Client: This site on a Streptomyces MarR-family transcriptional regulator mixes arginines, a lysine and acidic side chains with a few nonpolar ones. How does a small binder match such varied chemistry?

The target is: MASKSSGGRVDLPGFFADLVRCETRLYNALNDRLRERHGIVTSQFEFLSFLRDHPGSRVADLAAEFAIGIGATSKGIDRLEKQAWVIRRTNPSDRRSSLLDLTDDGLRLVVAAEATFTETLAELTAGALAGPAGLAAAQVLSELRSVLERHQIGLPTG

The starting 64-residue minibinder is: MYFEDVDDFFEFLREAAEEAGKSYDELKEEVLSLYSDEELDDMSDREFRHLYIKVIDDNGLPVR

Here is the predicted structure of the unmutated complex.
């Protein structure tokens, strides 16, 4: 494809298409590498990484973080629990919700997988994210994410 | 664009194959080689979207 922005004006449909296609390809490449090296997929790494950073979270917290449905999130947690990487603890203050924590095995797994995740991203993005342009792009994406999340835009309805 | 469940996901694959004149069976076989029925039943819409694009790309179909 030719340039998506010329004359200093951003082509918004082109920008969106590029965002979607980049995310999809990076996600799938990470999925392949994580499966090969650690026996997990990208969504599992994301959940484990979130729980490392936010121990005692609830399923709803993950669902909101990743903008996915509560049911699908709960099923993903069930699989991590079956593998003994995550545990559910009863919440005495609200018996309908559980608190989620990593096991020791889950923590060791996410630490090892993070190295693979980071190395793979560095390999795939090095040319495009080099220098000031890469920093600016990261800042723009961070600001956009903040606005969308603050206004609860794009959450699933089911 | 939004996949409600595994049946919806396979319907989108079938439609993509028909539109491109490609074998739906080959796309379906790839999916089943990667994931069990249980795993597919547990997928989120986000996971289905990524799998759909992967299978479309792997089989040389245009992305819609």
């Amino acid at each position: 494809m030719a340039s998506k922005s010329s004359g200093g004006r951003v082509d918004l449909p082109g920008f969106f298409a590029d965002l979607v296609r980049c995310e999809t390809r990076l996600y799938n490449a990470l999925n392949d590498r994580l499966r090969e090296r650690h026996g997990i997929v990208t969504s599992q790494f994301e959940f484990l990484s979130f729980l490392r950073d936010h121990p005692g979270s609830r399923v709803a917290d993950l669902a909101a973080e990743f903008a996915i449905g509560i049911g699908a999130t709960s099923k993903g947690i069930d699989r991590l629990e079956k593998q003994a990487w995550v545990i559910r603890r009863t919440n005495p203050s609200d018996r309908r919700s559980s608190l989620l924590d990593l096991t020791d095995d889950g923590l060791r797994l996410v630490v090892a997988a993070e190295a693979t995740f980071t190395e793979t991203l560095a390999e795939l993005t090095a040319g495009a994210l080099a220098g000031p342009a890469g920093l600016a792009a990261a800042q723009v994406l961070s600001e956009l994410r903040s606005v969308l999340e603050r206004h609860q835009i794009g959450l699933p309805t089911g | 664009m939004y996949f409600e469940d595994v049946d919806d996901f396979f319907e989108f694959l079938r439609e993509a194959a028909e539109e491109a004149g490609k074998s739906y069976d080959e796309l379906k076989e790839e999916v089943l080689s990667l994931y069990s029925d249980e795993e597919l039943d547990d997928m989120s819409d986000r996971e289905f979207r990524h799998l759909y694009i992967k299978v479309i790309d792997d089989n040389g179909l245009p992305v819609r």

Consultant: All structures and outcomes here are computed, not measured. Initially, the binder's fourth helix lies against target Thr24 and Tyr27, its third meets target Lys75 and Arg79, and binder Leu34 and Tyr35 reach target Arg35.

Client: Compare Leu34Trp/Lys54Leu with the starting design: which binds more tightly?

Consultant: The starting design is predicted to, and remains the current lead. Its Leu34 backbone hydrogen-bonds to target Arg35, while its Lys54 grazes target Asn28 and Asp32. The mutant cannot be placed reliably, so neither substitution can be singled out.

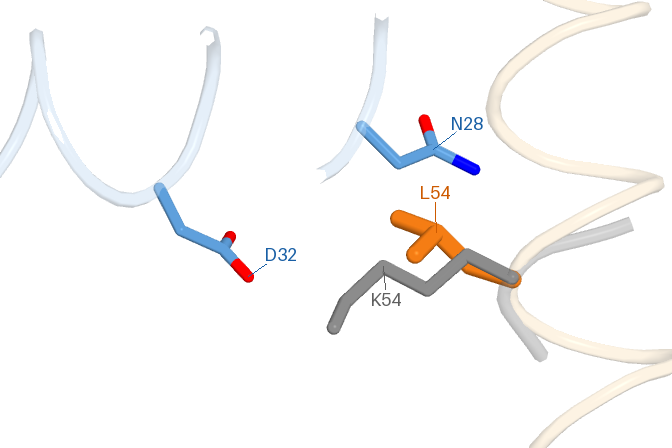
Lys54Leu overlaid on the earlier pose, with the old side chain grey, the new one orange, and target Asn28 and Asp32 blue. The close-ups each come from a single predicted structure, whose polar contacts are dashed; the text follows the consensus of the predictions, so the two can differ.

Client: Does Leu34Phe/Arg46Met bind less or more avidly?

Consultant: Less avidly, by prediction, with no dependable pose. Binder Arg46 forms salt bridges with target Glu23 and Glu46 and rests against Tyr27. Methionine cannot pair with those acids, a plausible cost, although Phe34 may also contribute.

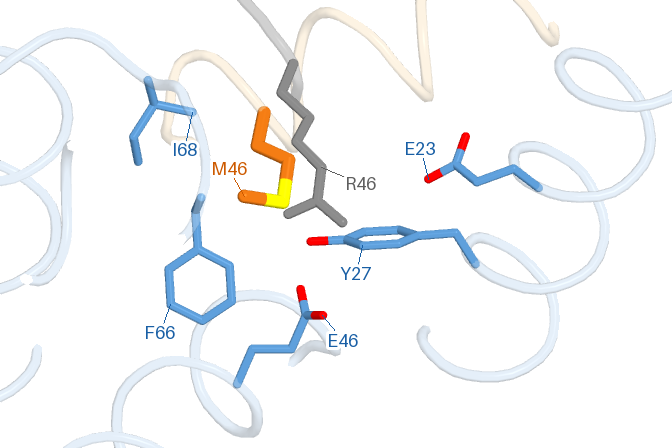
Arg46Met with target Glu23, Tyr27, Glu46, Phe66 and Ile68.

Client: Does Leu34Glu/Tyr35Gly/Asp41Glu make a weaker binder?

Consultant: Yes, predicted binding is weaker, and the placement uncertain. Binder Leu34 and Tyr35 both hydrogen-bond to target Arg35, whereas binder Asp41 only brushes target Lys75. Glycine removes the ring lying against that arginine and may loosen the loop.

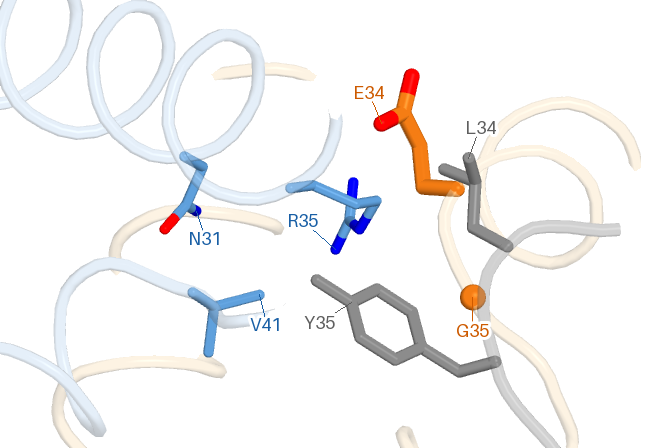
Tyr35Gly and Leu34Glu with target Asn31, Arg35 and Val41.

Client: Is complex formation favoured or disfavoured by Ile53His?

Consultant: Favoured in the prediction, making this the current lead. On the fourth helix, histidine rests against target Thr24 just as isoleucine does. A polar ring may suit these polar surroundings better, but the contacts show no clear cause.

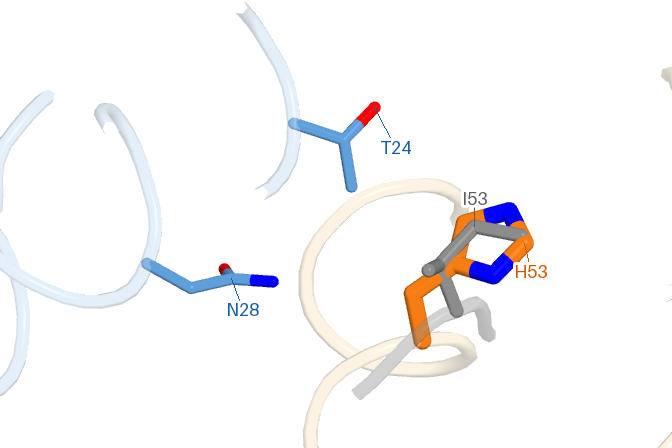
Ile53His with target Thr24 and Asn28.

Client: Which binds more tightly, Ala16Ser/Leu34Asp/Pro62Glu or the current lead?

Consultant: The current lead, by a wide predicted margin; the mutant has no trustworthy pose. Of the three original residues, only Leu34 steadily touches the target, at Arg35. Aspartate may destabilise the second helix's end, though its effect is not isolated.

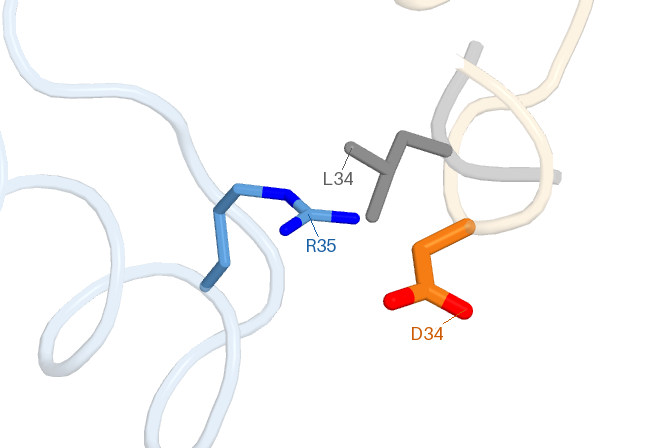
Leu34Asp with target Arg35.

Client: Does Glu38Asp/Val63Glu bind less or more avidly?

Consultant: More avidly, as modelled, and both substitutions are kept. Binder position 38 skims target Arg79 either way. In the tail, Glu63 gains a salt bridge to target Arg21 where valine has no stable contact. That may explain the gain, which comes despite binder Arg46 losing its bridge to target Glu23.

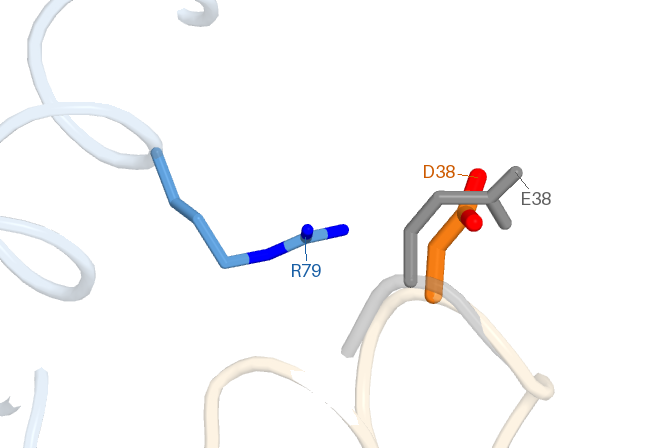
Glu38Asp with target Arg79.

Client: Does Tyr2Lys/Glu30Phe/Asp37Glu weaken binding?

Consultant: No, predicted binding is stronger, and this becomes the current lead. None of these positions holds a steady target contact before or after, and binder Tyr35 loses its hydrogen bond to target Arg35. The contacts do not explain the improvement.

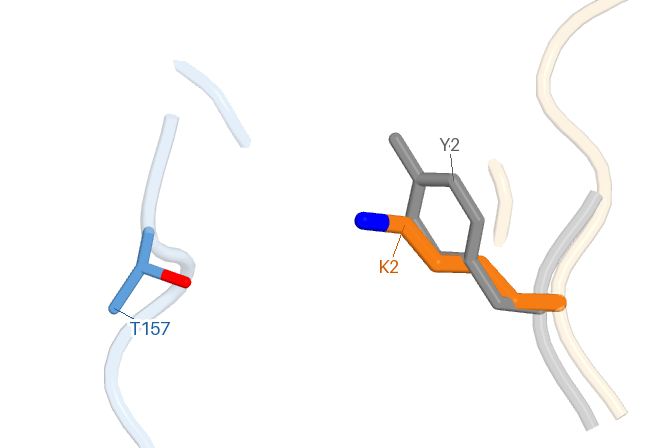
Tyr2Lys with target Thr157.

Client: Is complex formation favoured or disfavoured by His50Met?

Consultant: Strongly disfavoured, by prediction, leaving no reliable pose. From the fourth helix, His50 hydrogen-bonds to target Glu23, nestles against Glu23, Thr24 and Tyr27, and shares a backbone hydrogen bond with Asn28. Methionine offers bulk without the flat ring or its hydrogen-bonding nitrogens, which this spot probably needs.

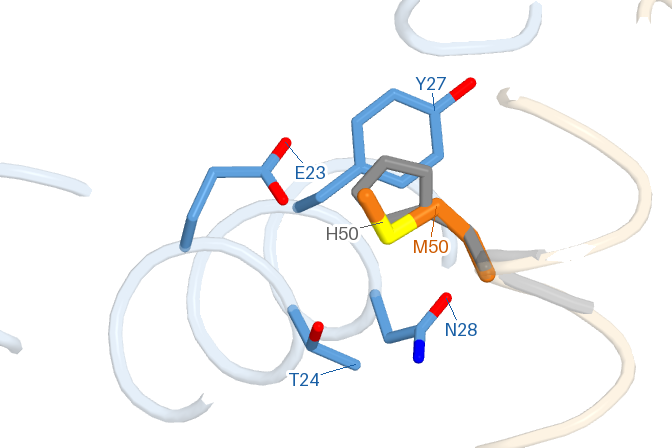
His50Met with target Glu23, Thr24, Tyr27 and Asn28.

Client: Compare Leu34Glu/Asp38Glu/Glu47Asp with the current lead: which holds tighter?

Consultant: The current lead is expected to, by far. It has backbone hydrogen bonds from Leu34 to target Arg35 and between Asp38 and target Arg79, while its Glu47 hydrogen-bonds to target Ser43. All three regions change together, and the mutant's position is too uncertain to apportion blame.

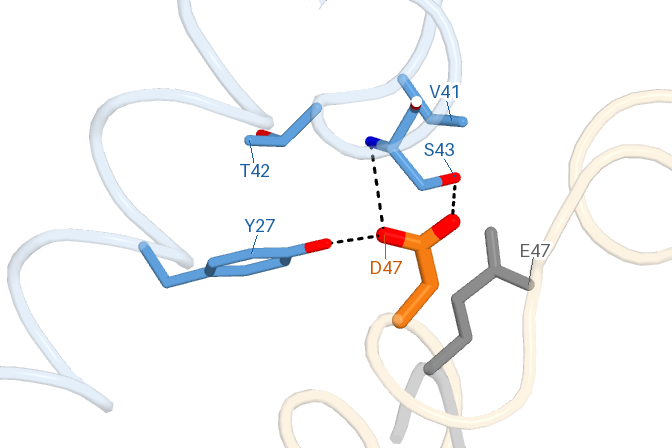
Glu47Asp with target Tyr27, Val41, Thr42 and Ser43.

Client: Does Glu15Asp/Glu47Asp bind less or more avidly?

Consultant: About equally, as computed, so the current lead stays. Binder position 15 has no lasting contact either way. The shorter Asp47 loses the hydrogen bond to target Ser43, while binder Arg46 gains one to target Tyr27, perhaps in compensation.

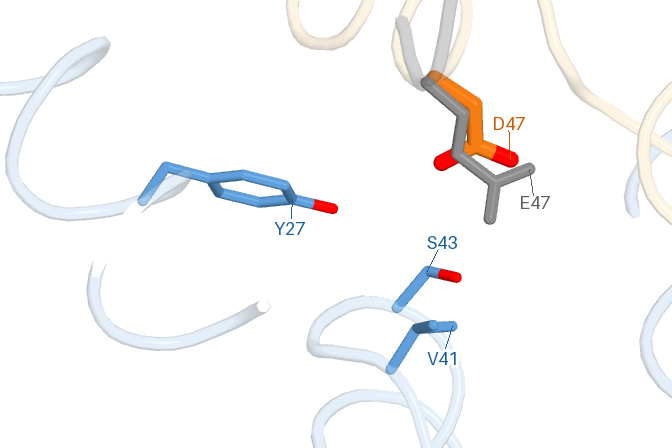
Glu47Asp with target Tyr27, Val41 and Ser43.

Client: Does Asp38Thr make a weaker binder?

Consultant: Yes, a much weaker one in the prediction. This third-helix position's backbone hydrogen bond with target Arg79 fades to a glancing contact. Binder Asp42 gains packing against that arginine, and binder Arg46 regains its bridge to target Glu23, but neither rescues it. Lost negative charge or threonine's branching within a helix may be responsible.

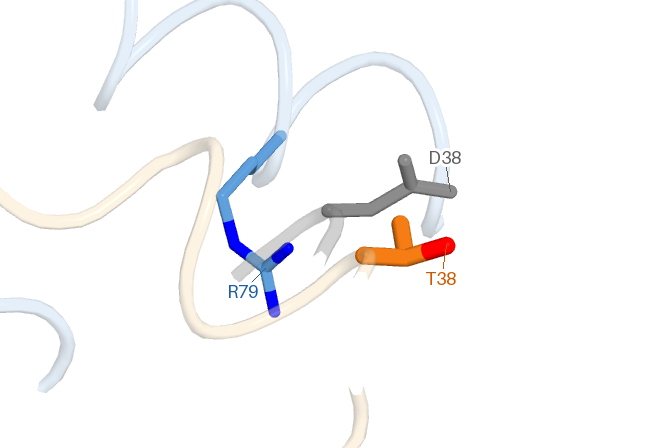
Asp38Thr with target Arg79.

Client: Does Phe10Tyr/Glu47Asp favour or disfavour complex formation?

Consultant: It is predicted to favour it, and both substitutions carry forward. Binder position 10 makes no steady contact, and Asp47 again gives up the bond to target Ser43. Binder Tyr35 switches its hydrogen bond from target Asn31 to Arg35, binder Glu39 settles against target Arg79, and binder Arg46 bonds to target Tyr27. Since Glu47Asp is neutral alongside Glu15Asp, Tyr10 may help indirectly.

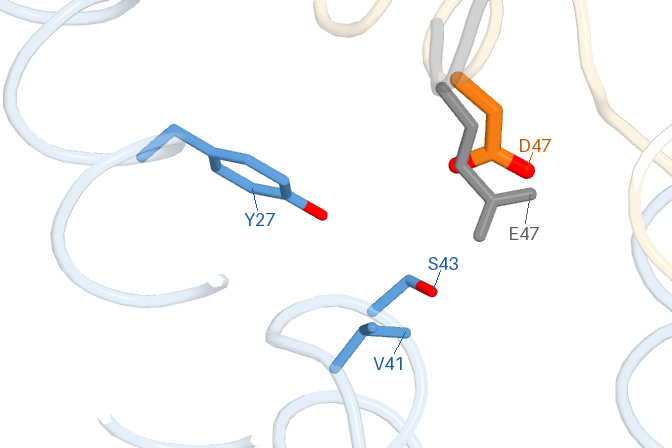
Glu47Asp with target Tyr27, Val41 and Ser43.

Client: Which binds more tightly, Val31Tyr/Leu34Lys/His53Arg or the current lead?

Consultant: The current lead, by a large computed margin. Its Val31 has no regular contact, its Leu34 meets target Arg35, and its His53 now hydrogen-bonds to target Arg21. The mutant would put positive charges near both arginines, suggesting repulsion, but there is no credible pose to confirm that.

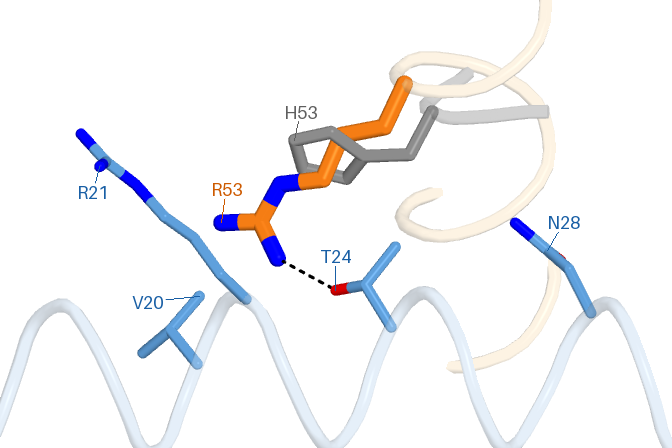
His53Arg with target Val20, Arg21, Thr24 and Asn28.

Client: Does Leu34Asp/His53Tyr/Asp57Glu bind less or more avidly?

Consultant: Far less avidly, by prediction, and without a settled placement. Binder Asp57 bridges target Arg21 and Arg25; glutamate keeps the charge but changes the reach. Tyrosine may fit poorly at target Thr24, and Asp34 lacks leucine's nonpolar surface for target Arg35. Any of these could matter.

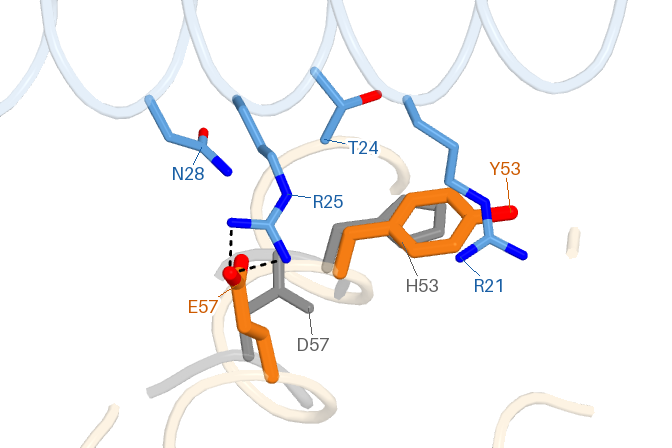
His53Tyr and Asp57Glu with target Arg21, Thr24, Arg25 and Asn28.

Client: Does Leu34Glu/Glu39Tyr/His53Glu weaken binding?

Consultant: Yes, predicted binding is far weaker. Binder Glu34 and Glu53 do gain salt bridges to target Arg35 and Arg21 respectively, and Tyr39 keeps the packing against target Arg79. However, Glu34 approaches the like-charged target Asp32, and binder Arg46 loses its hydrogen bond and packing with target Tyr27. Those costs may outweigh the new bridges.

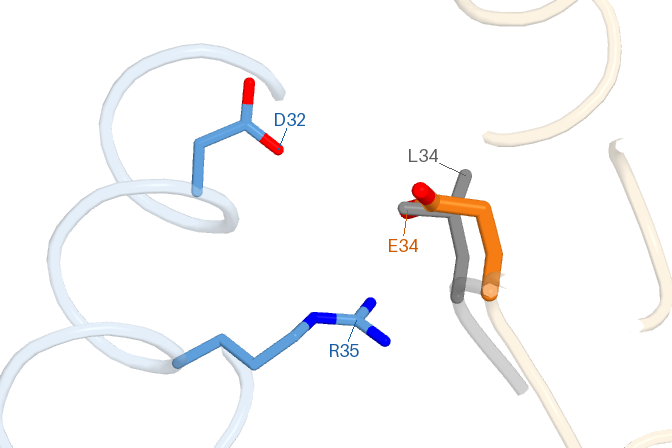
Leu34Glu with target Asp32 and Arg35.

Client: Is complex formation favoured or disfavoured by Leu34Trp/His50Met?

Consultant: Heavily disfavoured, as modelled, with no convincing pose. Bulky tryptophan replaces the leucine against target Arg35, and the histidine ring spanning target Glu23, Thr24 and Tyr27 disappears. His50Met is very damaging alone in an earlier lead, so it could suffice here.

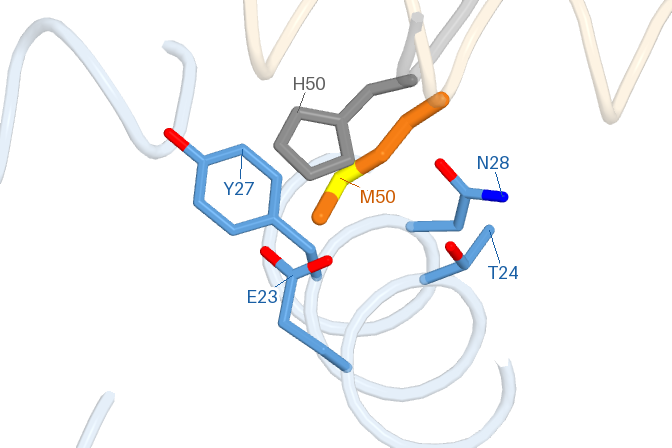
His50Met with target Glu23, Thr24, Tyr27 and Asn28.

Client: Compare Arg46His/Asp57Trp with the current lead: which binds more tightly?

Consultant: The current lead is predicted to bind far more tightly. Its Arg46 pairs with target Glu46 and contacts Tyr27 and Ile68, while its Asp57 pairs with target Arg21 and Arg25. Histidine is shorter and mostly neutral, and tryptophan is uncharged, so both sets of bridges probably disappear, though the mutant's placement is unresolved.

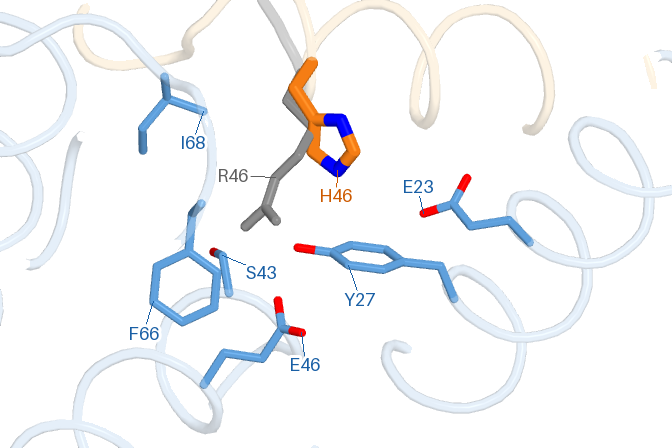
Arg46His with target Glu23, Tyr27, Ser43, Glu46, Phe66 and Ile68.

Client: Does Leu34Met/Asp38Asn bind less or more avidly?

Consultant: Much less avidly, in the prediction. Met34 still lies against target Arg35 but loses the backbone hydrogen bond. Asn38 gains a backbone bond with target Arg79, which the current lead's Asp38 only grazes, yet gives up a negative charge. Either loss could be responsible.

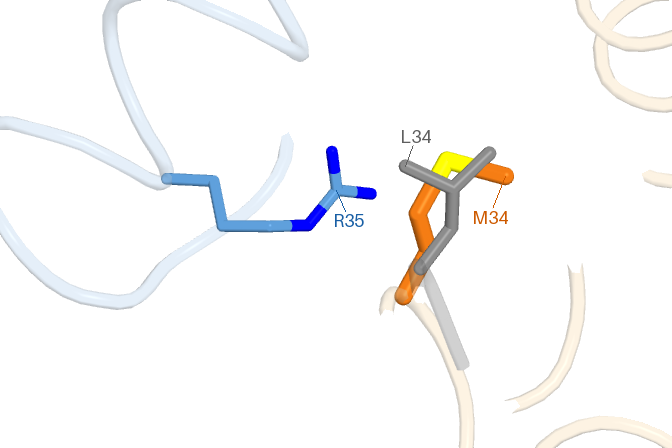
Leu34Met with target Arg35.

Client: Which design comes out best overall?

Consultant: The one carrying Tyr2Lys/Phe10Tyr/Glu30Phe/Asp37Glu/Glu38Asp/Glu47Asp/Ile53His/Val63Glu. It is predicted to bind far better than the start, with a confidently modelled interface.

Its sequence is: MKFEDVDDFYEFLREAAEEAGKSYDELKEFVLSLYSEDELDDMSDRDFRHLYHKVIDDNGLPER

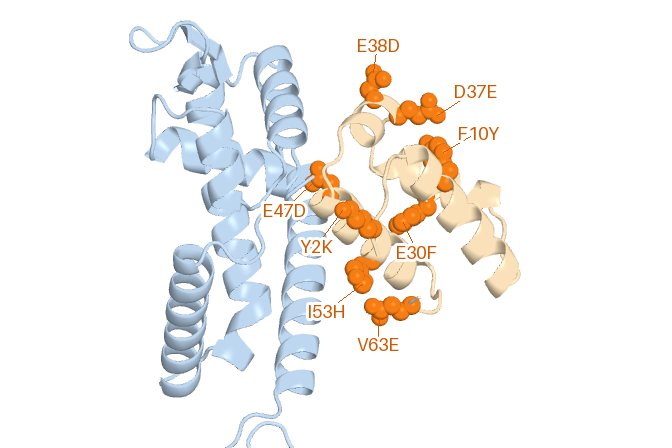
The final complex, with the target pale blue, the binder pale orange and side chains that differ from the start as orange spheres.

Client: What does this target want from a binder?

Consultant: The predictions favour a fourth helix that matches charges locally: binder Arg46 with target Glu46, Arg49 with target Glu23, Lys54 with target Asp32, and Asp57 with target Arg21 and Arg25. Among these, binder His50 and His53 combine packing against target Thr24 with hydrogen bonding. Single substitutions support histidine over methionine at 50 and over isoleucine at 53.

On the flanks, they favour binder Leu34 and Tyr35 against target Arg35, and an acidic third helix, with Asp38, Glu39 and Asp42 near target Arg79 and Asp42 also against target Lys75. The hydrogen bond from binder position 47 to target Ser43 appears dispensable.

They argue against methionine at binder position 50, threonine at 38 and, less directly, removing the charges at 46 and 57. Every mutant replacing Leu34 fares worse, although always alongside other substitutions. They also caution against adding a salt bridge without checking its surroundings, since an acid that reaches target Arg35 can also land beside target Asp32.